The starting design is a 120-residue nanobody that brings all three CDR loops against a bacterial L-dopachrome isomerase. All structures and binding outcomes described here are computed, and none has been measured.

Target sequence: MPLINIRTSATEITDTNGFLKKVSSKIAELTSKPEIYVMATLEFDAPMLFGGSSEDCCYIEVKSIGGINPSRMSNDLCMLINESLGVQKERIYINFEDIQAKNWGYNATTFG

Starting design: EVQLVESGGRLVRTGGSLRLSCAASGLTGRGVFMSWFRQAPGKEREVVADILVDLGKTWHADFVKGRFTISRDNAKNTVYLQMNSLKPEDTAVYYCARGNMISDPPADHWGQGTQVTVSS

The two are predicted to dock like this:
């Protein structure tokens, strides 16, 4: 139920499965939630423009039922993206959304 | 009052097997999970395995896959950790925890721990 969606214009990701495993583990750590509920997605080599520049950039959505600390999570996620993908921290947007349990569907029902 | 009581930790030889037990009450409900964690001296506590109480779905950390198995006996309100092919690196205090995915923090009850020591 923590969900992280990553879209980037970066092209040099040689081990996407390894990257997604790092992201999934990091989100579980940051939210203090069991990784069994974590979903991580990646779209790379996407056409993207930020500030009129086509230099590599990254857009991240983080959704969770609680466990969100935007300042800490932004810092740690920017470090992970910079280290893993080479995208500069000032070219990373992150949206955080705290979702009510009743609005999160799973296994043909909701958490609420 | 919810209490988590671990048992079964002891000294075993490398390659040996051991089963840990965690007796708990209130093992029902949507989003309820049980976990095994471990903490070796001088290291951070790390998750070993999880089980979703309502669905029985399990998750195991990569460092124990193929060797450890989490399971549950609903009739006894007990969660187990079957530990096979033990290595000296598995030496740690093992904790069970209970929680709910919609709580903050999710893990809200912890046992006192049971020592597992794996000798050469």
């Amino acid at each position: 139920m923590p969900l992280i969606n990553i879209r980037t214009s970066a092209t040099e990701i040689t081990d996407t499965n390894g990257f997604l495993k790092k992201v999934s583990s990091k989100i579980a750590e940051l939210t203090s939630k069991p990784e069994i509920y974590v979903m991580a997605t990646l779209e790379f080599d996407a056409p993207m423009l930020f500030g009129g520049s086509s230099e590599d950039c990254c857009y991240i959505e983080v959704k969770s039922i609680g466990g969100i600390n935007p300042s800490r999570m932004s810092n740690d996620l920017c470090m992970l993206i910079n280290e893993s993908l080479g995208v500069q921290k000032e070219r990373i947007y992150i949206n955080f959304e705290d979702i009510q349990a009743k609005n999160w569907g799973y296994n043909a029902t909701t958490f609420g | 009052e919810v209490q988590l009581v671990e048992s079964g930790g002891r000294l075993v030889r490398t390659g040996g097997s051991l089963r840990l037990s965690c007796a708990a009450s209130g093992l029902t409900g949507r989003g309820v999970f049980m976990s095994w964690f471990r903490q070796a001296p001088g290291k951070e506590r790390e998750v070993v395995a999880d089980i979703l109480v309502d669905l029985g779905k399990t998750w195991h950390a990569d460092f124990v896959k193929g060797r450890f198995t989490i399971s549950r006996d609903n009739a006894k309100n007990t969660v187990y950790l079957q530990m096979n092919s033990l290595k000296p690196e598995d030496t740690a205090v093992y904790y069970c925890a209970r929680g709910n995915m919609i709580s903050d923090p999710p893990a809200d009850h912890w046992g006192q721990g049971t020592q597992v020591t794996v000798s050469s």

Numbering runs sequentially along each chain, with no antibody scheme. The binder gathers around the target's S32 to Y37, where a loop enters a helix. Binder F33 and D50 rest on target P34, while L52, K57 and W59 of CDR2 together cover E35, I36 and Y37. In CDR3, M101 lies among target M1, K33, P34 and Y37, I102 meets I65 and A101, and P106 sits against S32 and K33. Farther out, binder R30 hydrogen-bonds to the backbone of target T110 and G112, and binder L55 touches target Y106.

## Variant 1: D50->Y + D104->L

With D50->Y + D104->L, the design ranks far worse than the start. Binder D50 in CDR2 originally lies against target P34, and D104 in CDR3 only grazes target G67. The variant cannot be placed reliably, so there are no new contacts to compare, though a tyrosine could plausibly crowd P34.

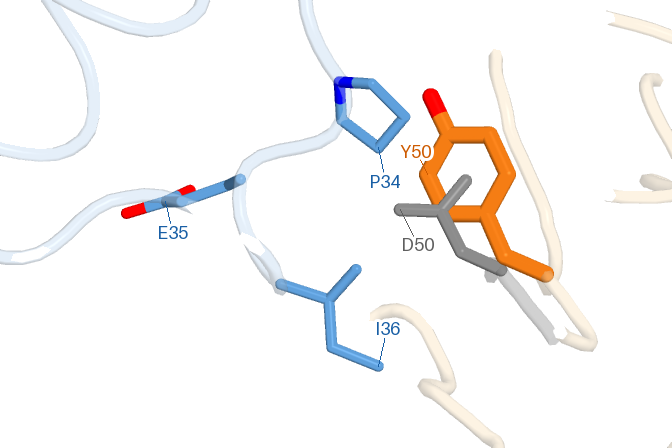
D50->Y near target P34, E35 and I36, with the old side chain gray, the new one orange and target residues blue. Dashes in these pictures mark polar contacts in a single prediction; only those that persist from model to model count as bonds in the text.

## Variant 2: T58->L + D104->N

T58->L + D104->N leaves computed binding about level, and the start is kept. Before and after, binder position 58 skims target I36 and position 104 skims target G67. Such marginal contact may be why a larger side chain and a lost charge matter so little.

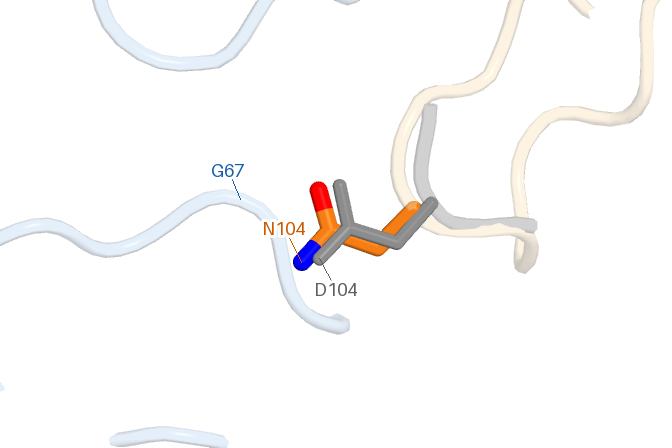
D104->N beside target G67.

## Variant 3: L52->D + P106->R

Predicted affinity is essentially unchanged by L52->D + P106->R, which is not carried forward. Binder D52 gives up leucine's contact with target I36 but stays against Y37 and hydrogen-bonds to it. Binder R106 keeps target S32 and loses K33, while M101 trades target K33 and P34 for F111. The gains and losses may cancel.

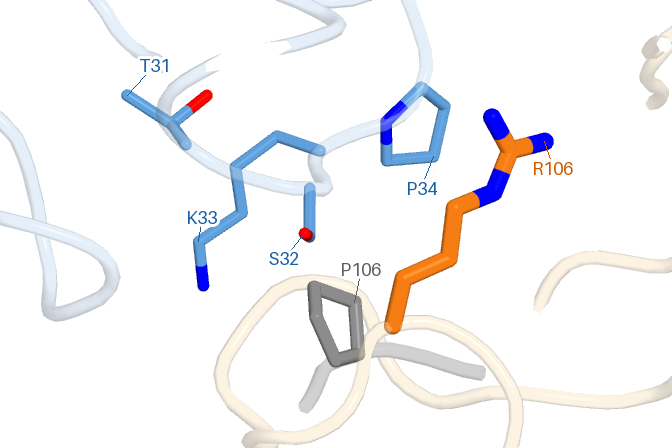
P106->R beside target T31, S32, K33 and P34.

## Variant 4: L55->F + W59->Y

The CDR2 pair L55->F + W59->Y ranks worse than the start. There, binder L55 leans on target Y106, and W59 covers target E35 and I36. Tyrosine offers less ring surface than tryptophan, but the variant's placement is uncertain and either substitution could be responsible.

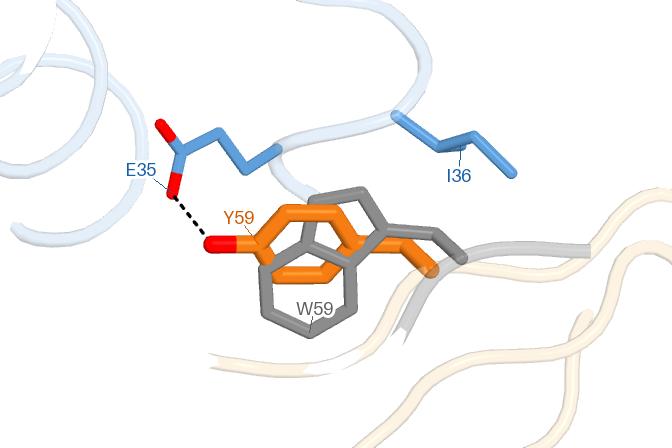
W59->Y with target E35 and I36.

## Variant 5: D50->L + D104->S

Computed binding goes down with D50->L + D104->S, so the start remains the best design so far. No dependable structure shows what becomes of the contacts with target P34 and G67. Since binder position 104 tolerates asparagine, and both variants replacing D50 fall back, suspicion rests more on position 50.

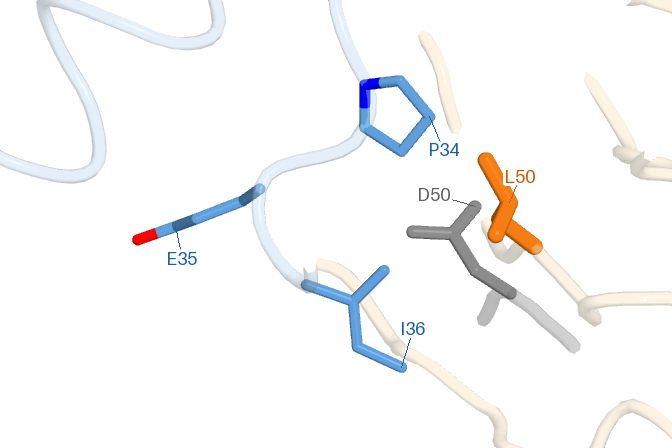
D50->L near target P34, E35 and I36.

## Variant 6: M101->P + P106->Y

M101->P + P106->Y ranks far better and becomes the best design so far. Binder P101 retains methionine's contacts with target M1 and Y37 and the backbone hydrogen bond to K33, but now lies against F111 instead of K33 and P34. Binder Y106 spans target S32 and K33 and also reaches P34.

Proline may steady CDR3 while the broad tyrosine ring takes over surface that methionine leaves. The substitutions arrive together, so their shares of the gain are unknown.

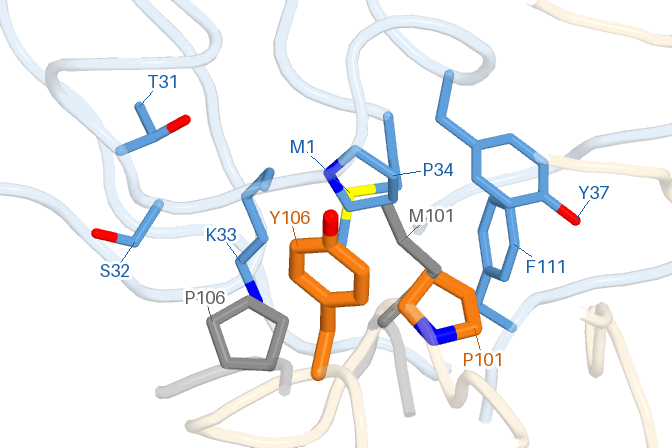
M101->P + P106->Y among target M1, S32, K33, P34, Y37 and F111.

## Variant 7: F33->Y + L55->N

Predicted affinity is higher with F33->Y + L55->N, and both are carried forward. In CDR1, Y33 sits on target P34 and Y37 just as phenylalanine does. Binder N55 only brushes target Y106, where leucine contacts both Y106 and N107.

The binder's own Y106 gains a hydrogen bond between its backbone and that of target S32, while P101 loses target Y37 and I102 loses target I65. These mixed changes do not clearly explain the improvement.

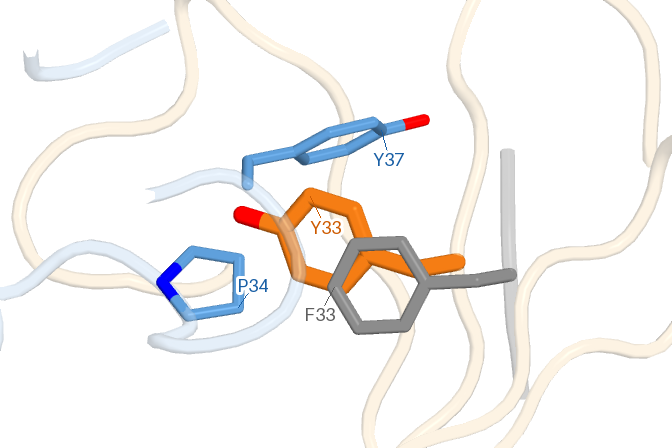
F33->Y with target P34 and Y37.

## Variant 8: Y33->H + T58->A

Y33->H + T58->A sends computed binding sharply down and is set aside. The variant has no trustworthy bound arrangement. Binder T58 scarcely reaches target I36 and tolerates leucine, so the likelier cause is exchanging Y33, which covers target P34 and Y37, for a smaller, more polar ring.

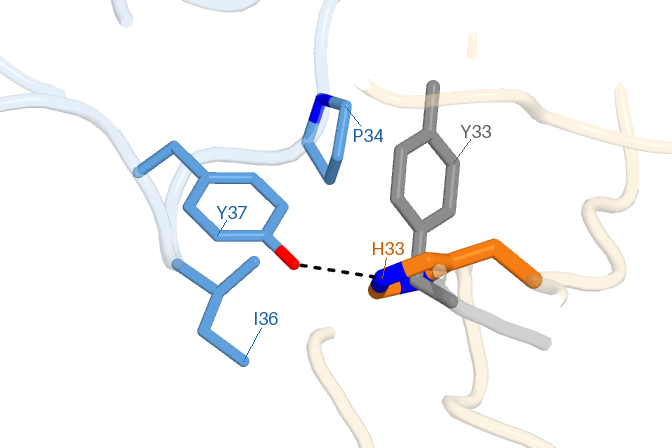
Y33->H near target P34, I36 and Y37.

## Variant 9: G31->F + P105->G

G31->F + P105->G ranks better and replaces variant 7 as the best design so far. Binder G31 offers a backbone hydrogen bond to target Y37, whereas F31 lays a ring against target Y106 and F111. Binder position 105 stays at the fringe of target S32.

In CDR3, P101 regains target Y37 and I102 picks up I65 and A101, although S103 loses a backbone hydrogen bond to target K33. The new aromatic contact is a plausible source of the gain, but a flexible glycine may also help CDR3 settle.

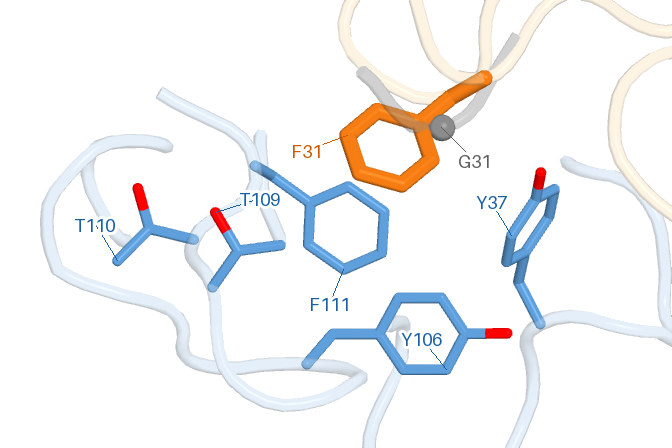
G31->F among target Y37, Y106, T109, T110 and F111.

## Variant 10: Y33->R + K57->R

For Y33->R + K57->R, predicted affinity is lower than for variant 9. Binder R33 keeps target P34 but loses Y37, and R57 largely withdraws from target I36. CDR3 also loses its hydrogen bonds from P101 to target K33 and from Y106 to target S32, along with I102's contact with I65. Arginine may be a poor substitute for a ring on this largely nonpolar patch.

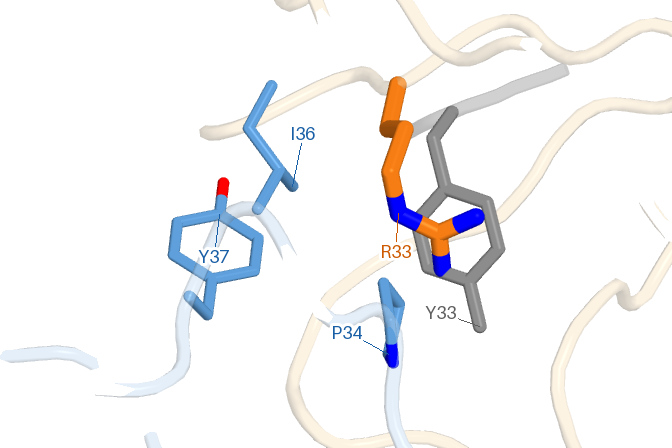
Y33->R near target P34, I36 and Y37.

## Variant 11: R30->K + I102->S

R30->K + I102->S ranks about even with variant 9, which stays in place. Binder K30 preserves the hydrogen bonds to the backbone of target T110 and G112 and adds one to T109. S102 only grazes target A101 and F111, where isoleucine nestles among M1, I65, A101 and F111.

Binder F31 gains target T109, P101 loses target Y37, and the backbone hydrogen bond to target K33 passes from P101 to S103. The gains around T109 may offset the lost nonpolar contact.

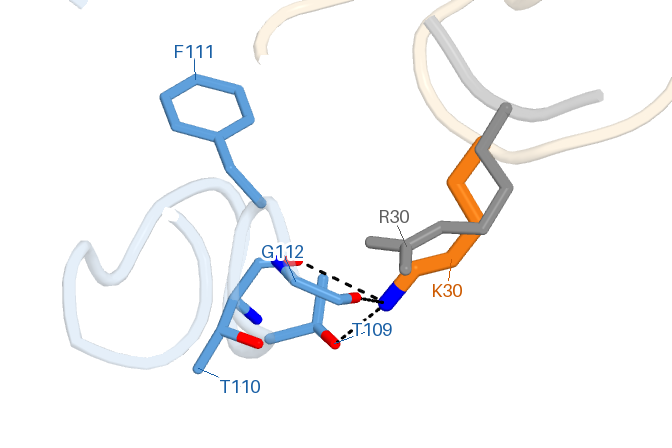
R30->K beside target T109, T110, F111 and G112.

## Variant 12: F31->V + L52->I

Computed binding goes down from variant 9 with F31->V + L52->I. Binder V31 makes no lasting contact, leaving target Y106 and F111 without the ring, and R30 loses its hydrogen bond to target G112. I52 still meets target I36 and Y37. The contacts point to valine's short reach, although a cost from isoleucine cannot be excluded.

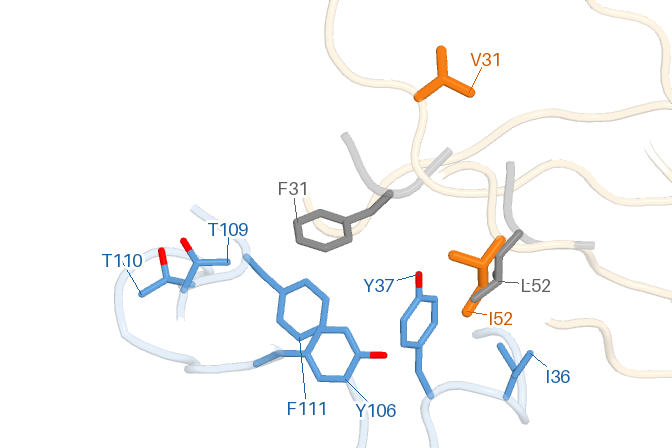
F31->V + L52->I with target I36, Y37, Y106 and F111.

## Variant 13: F31->N + L52->D

The combination F31->N + L52->D ranks worse and is not kept. Binder N31 has no stable hold on the target, and D52 again exchanges target I36 for a hydrogen bond to Y37. Binder Y33 gains target M1 and N55 hydrogen-bonds to target Y106, but P101 leaves Y37 and I102 leaves I65 and A101. Because L52->D appears in the neutral variant 3, losing F31 seems the larger cost.

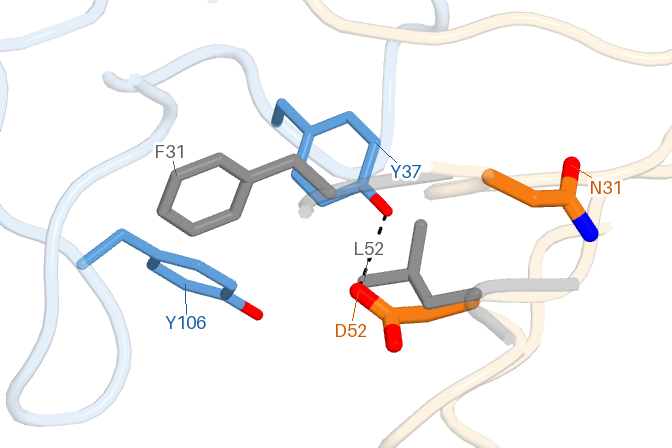
F31->N + L52->D near target Y37 and Y106, with the old binder laid onto the new pose.

## Variant 14: L52->F + I102->F

Predicted affinity is far lower with L52->F + I102->F than for variant 9. Binder F52 adds target P34 to I36 and Y37, but its neighbors lose ground: Y33 comes off target Y37, and W59 loses I36 and its hydrogen bond to E35. Binder F102 keeps target A101 and F111 while losing M1 and I65. The rings may be too bulky for spaces that suit branched aliphatic side chains.

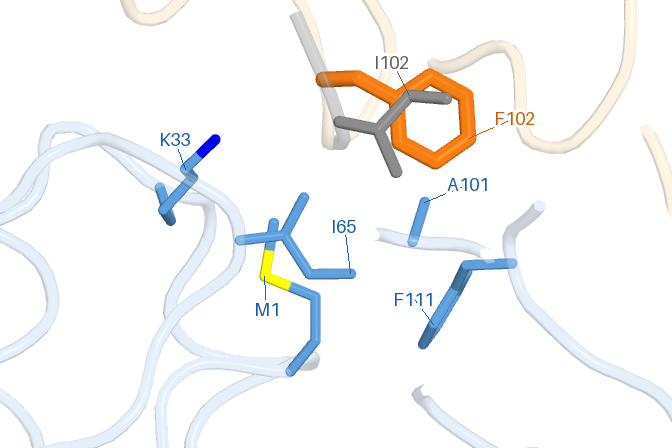
I102->F among target M1, K33, I65, A101 and F111.

## Variant 15: F31->M + P101->F

F31->M + P101->F ranks far worse than the best design so far. Binder M31 holds target F111 but not Y106. F101 adds target P34 and I36 to proline's contacts, and D50 closes on P34. Meanwhile binder Y33 loses target Y37, W59 loses its hydrogen bond to E35, and I102 loses F111. A large residue at 101 seems to win contacts at its neighbors' expense.

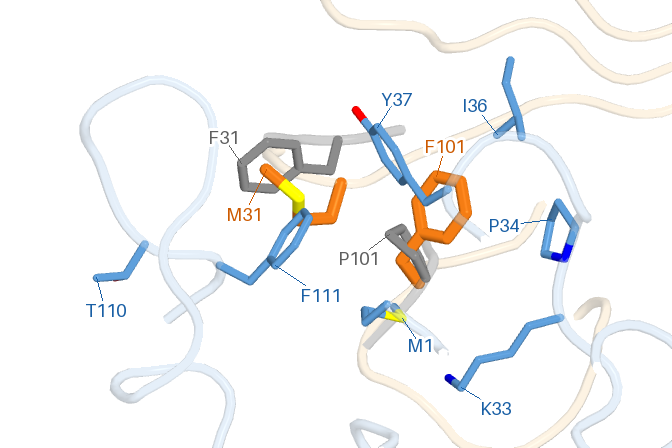
F31->M + P101->F with target M1, P34, I36, Y37 and F111.

## Variant 16: Y33->W + D50->M

With Y33->W + D50->M, computed binding goes down steeply, and variant 9 stands. Binder W33 adds target M1 to P34 and Y37, and M50 presses on P34, which aspartate only skims in variant 9. Binder S103 gains a backbone hydrogen bond to target K33, but P101 loses Y37 and I102 loses I65 and A101. Extra bulk around target P34 may displace CDR3.

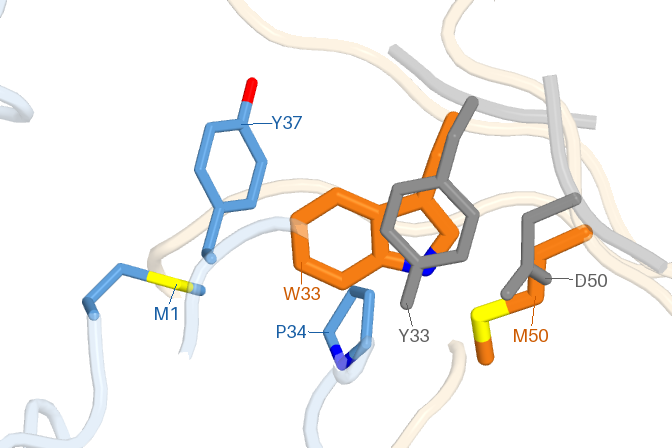
Y33->W + D50->M near target M1, P34 and Y37.

## Variant 17: L52->I + W59->H

L52->I + W59->H gives lower predicted affinity and is dropped. Binder I52 keeps target I36 and Y37, while H59 keeps E35 and I36, including the hydrogen bond to E35. Binder F31 even gains a backbone hydrogen bond to target Y37. The contacts do not account for the decline, though a smaller ring or different branching could fit less closely.

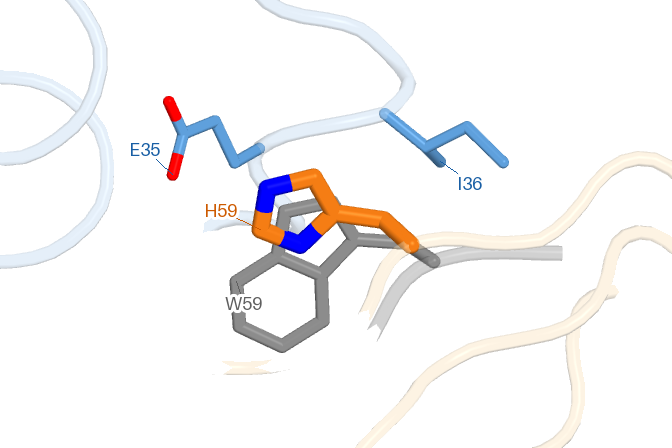
W59->H with target E35 and I36.

## Variant 18: W59->K + P101->M

Against variant 9, W59->K + P101->M ranks far worse. Binder K59 lies along target E35 and I36 but lacks the hydrogen bond to E35, despite their opposite charges. M101 adds target P34 and cedes the backbone hydrogen bond with target K33 to S103. Binder Y33 loses target Y37, and I102 loses target A101. This fits a preference for proline at 101, though losing tryptophan may matter as much.

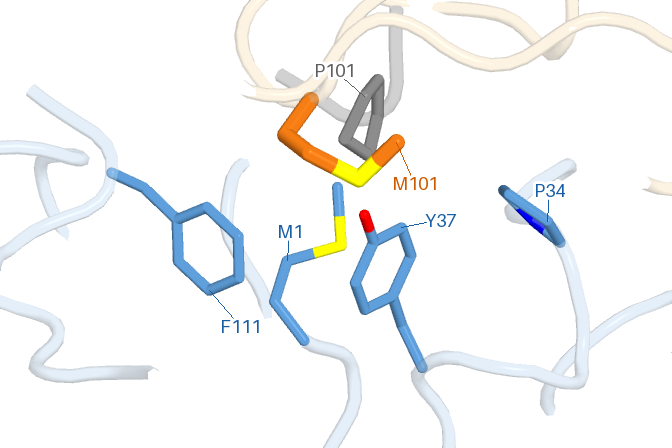
P101->M among target M1, P34, Y37 and F111.

## Variant 19: R30->N + Y33->R

R30->N + Y33->R has far lower predicted affinity than variant 9, and its position on the target is unresolved. Asparagine may be too short to reach the backbone of target T110 and G112 as binder R30 does. Arginine at 33 also removes the ring that covers target P34 and Y37, so both substitutions could contribute.

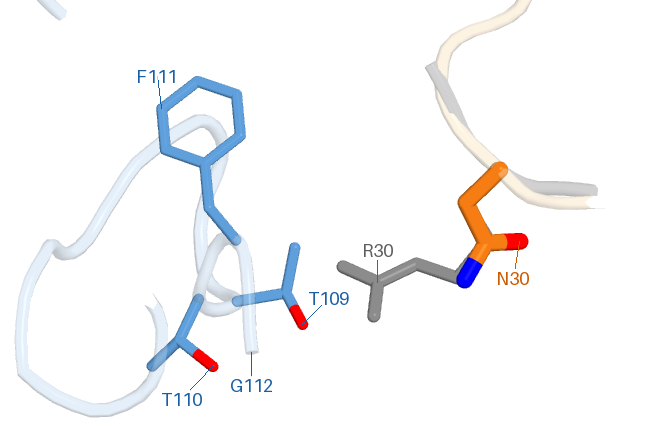
R30->N near target T109, T110, F111 and G112, with the variant laid onto the earlier design's pose.

## The final design

Variant 9 is the best overall, ranking far better than the start with a confidently predicted interface. It carries G31->F + F33->Y + L55->N + M101->P + P105->G + P106->Y.

Final sequence: EVQLVESGGRLVRTGGSLRLSCAASGLTGRFVYMSWFRQAPGKEREVVADILVDNGKTWHADFVKGRFTISRDNAKNTVYLQMNSLKPEDTAVYYCARGNPISDGYADHWGQGTQVTVSS

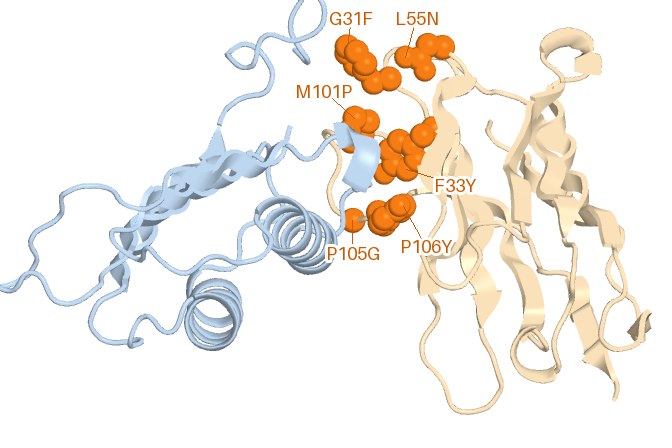
The whole final complex, with the target pale blue, the binder pale orange and side chains that differ from the start as orange spheres.

## What this target wants

The predictions favor closely fitted aromatic and aliphatic side chains around target P34, I36, Y37 and F111, although paired substitutions make each single-position preference an inference. In CDR1, they favor phenylalanine at 31 against target Y106 and F111, and tyrosine at 33 over P34 and Y37. Binder position 30 suits a long, positive hydrogen-bond donor, arginine or lysine, that reaches the target's C-terminal backbone.

In CDR2, the favored residues are leucine at 52 on target I36 and Y37, and tryptophan at 59 across E35 and I36, with D50 and K57 retained. In CDR3, they are proline at 101 by target M1 and Y37, and tyrosine at 106 along S32 to P34. Isoleucine fits at 102, though serine is tolerated alongside K30. Binder positions 58 and 104 contribute little direct contact.

The computed rankings argue against small or polar replacements for F31, against histidine, arginine or tryptophan at 33, and against giving up W59. They also discourage added bulk at binder positions 50, 52, 101 and 102, where a larger side chain can touch more of the target while its neighbors lose their hold.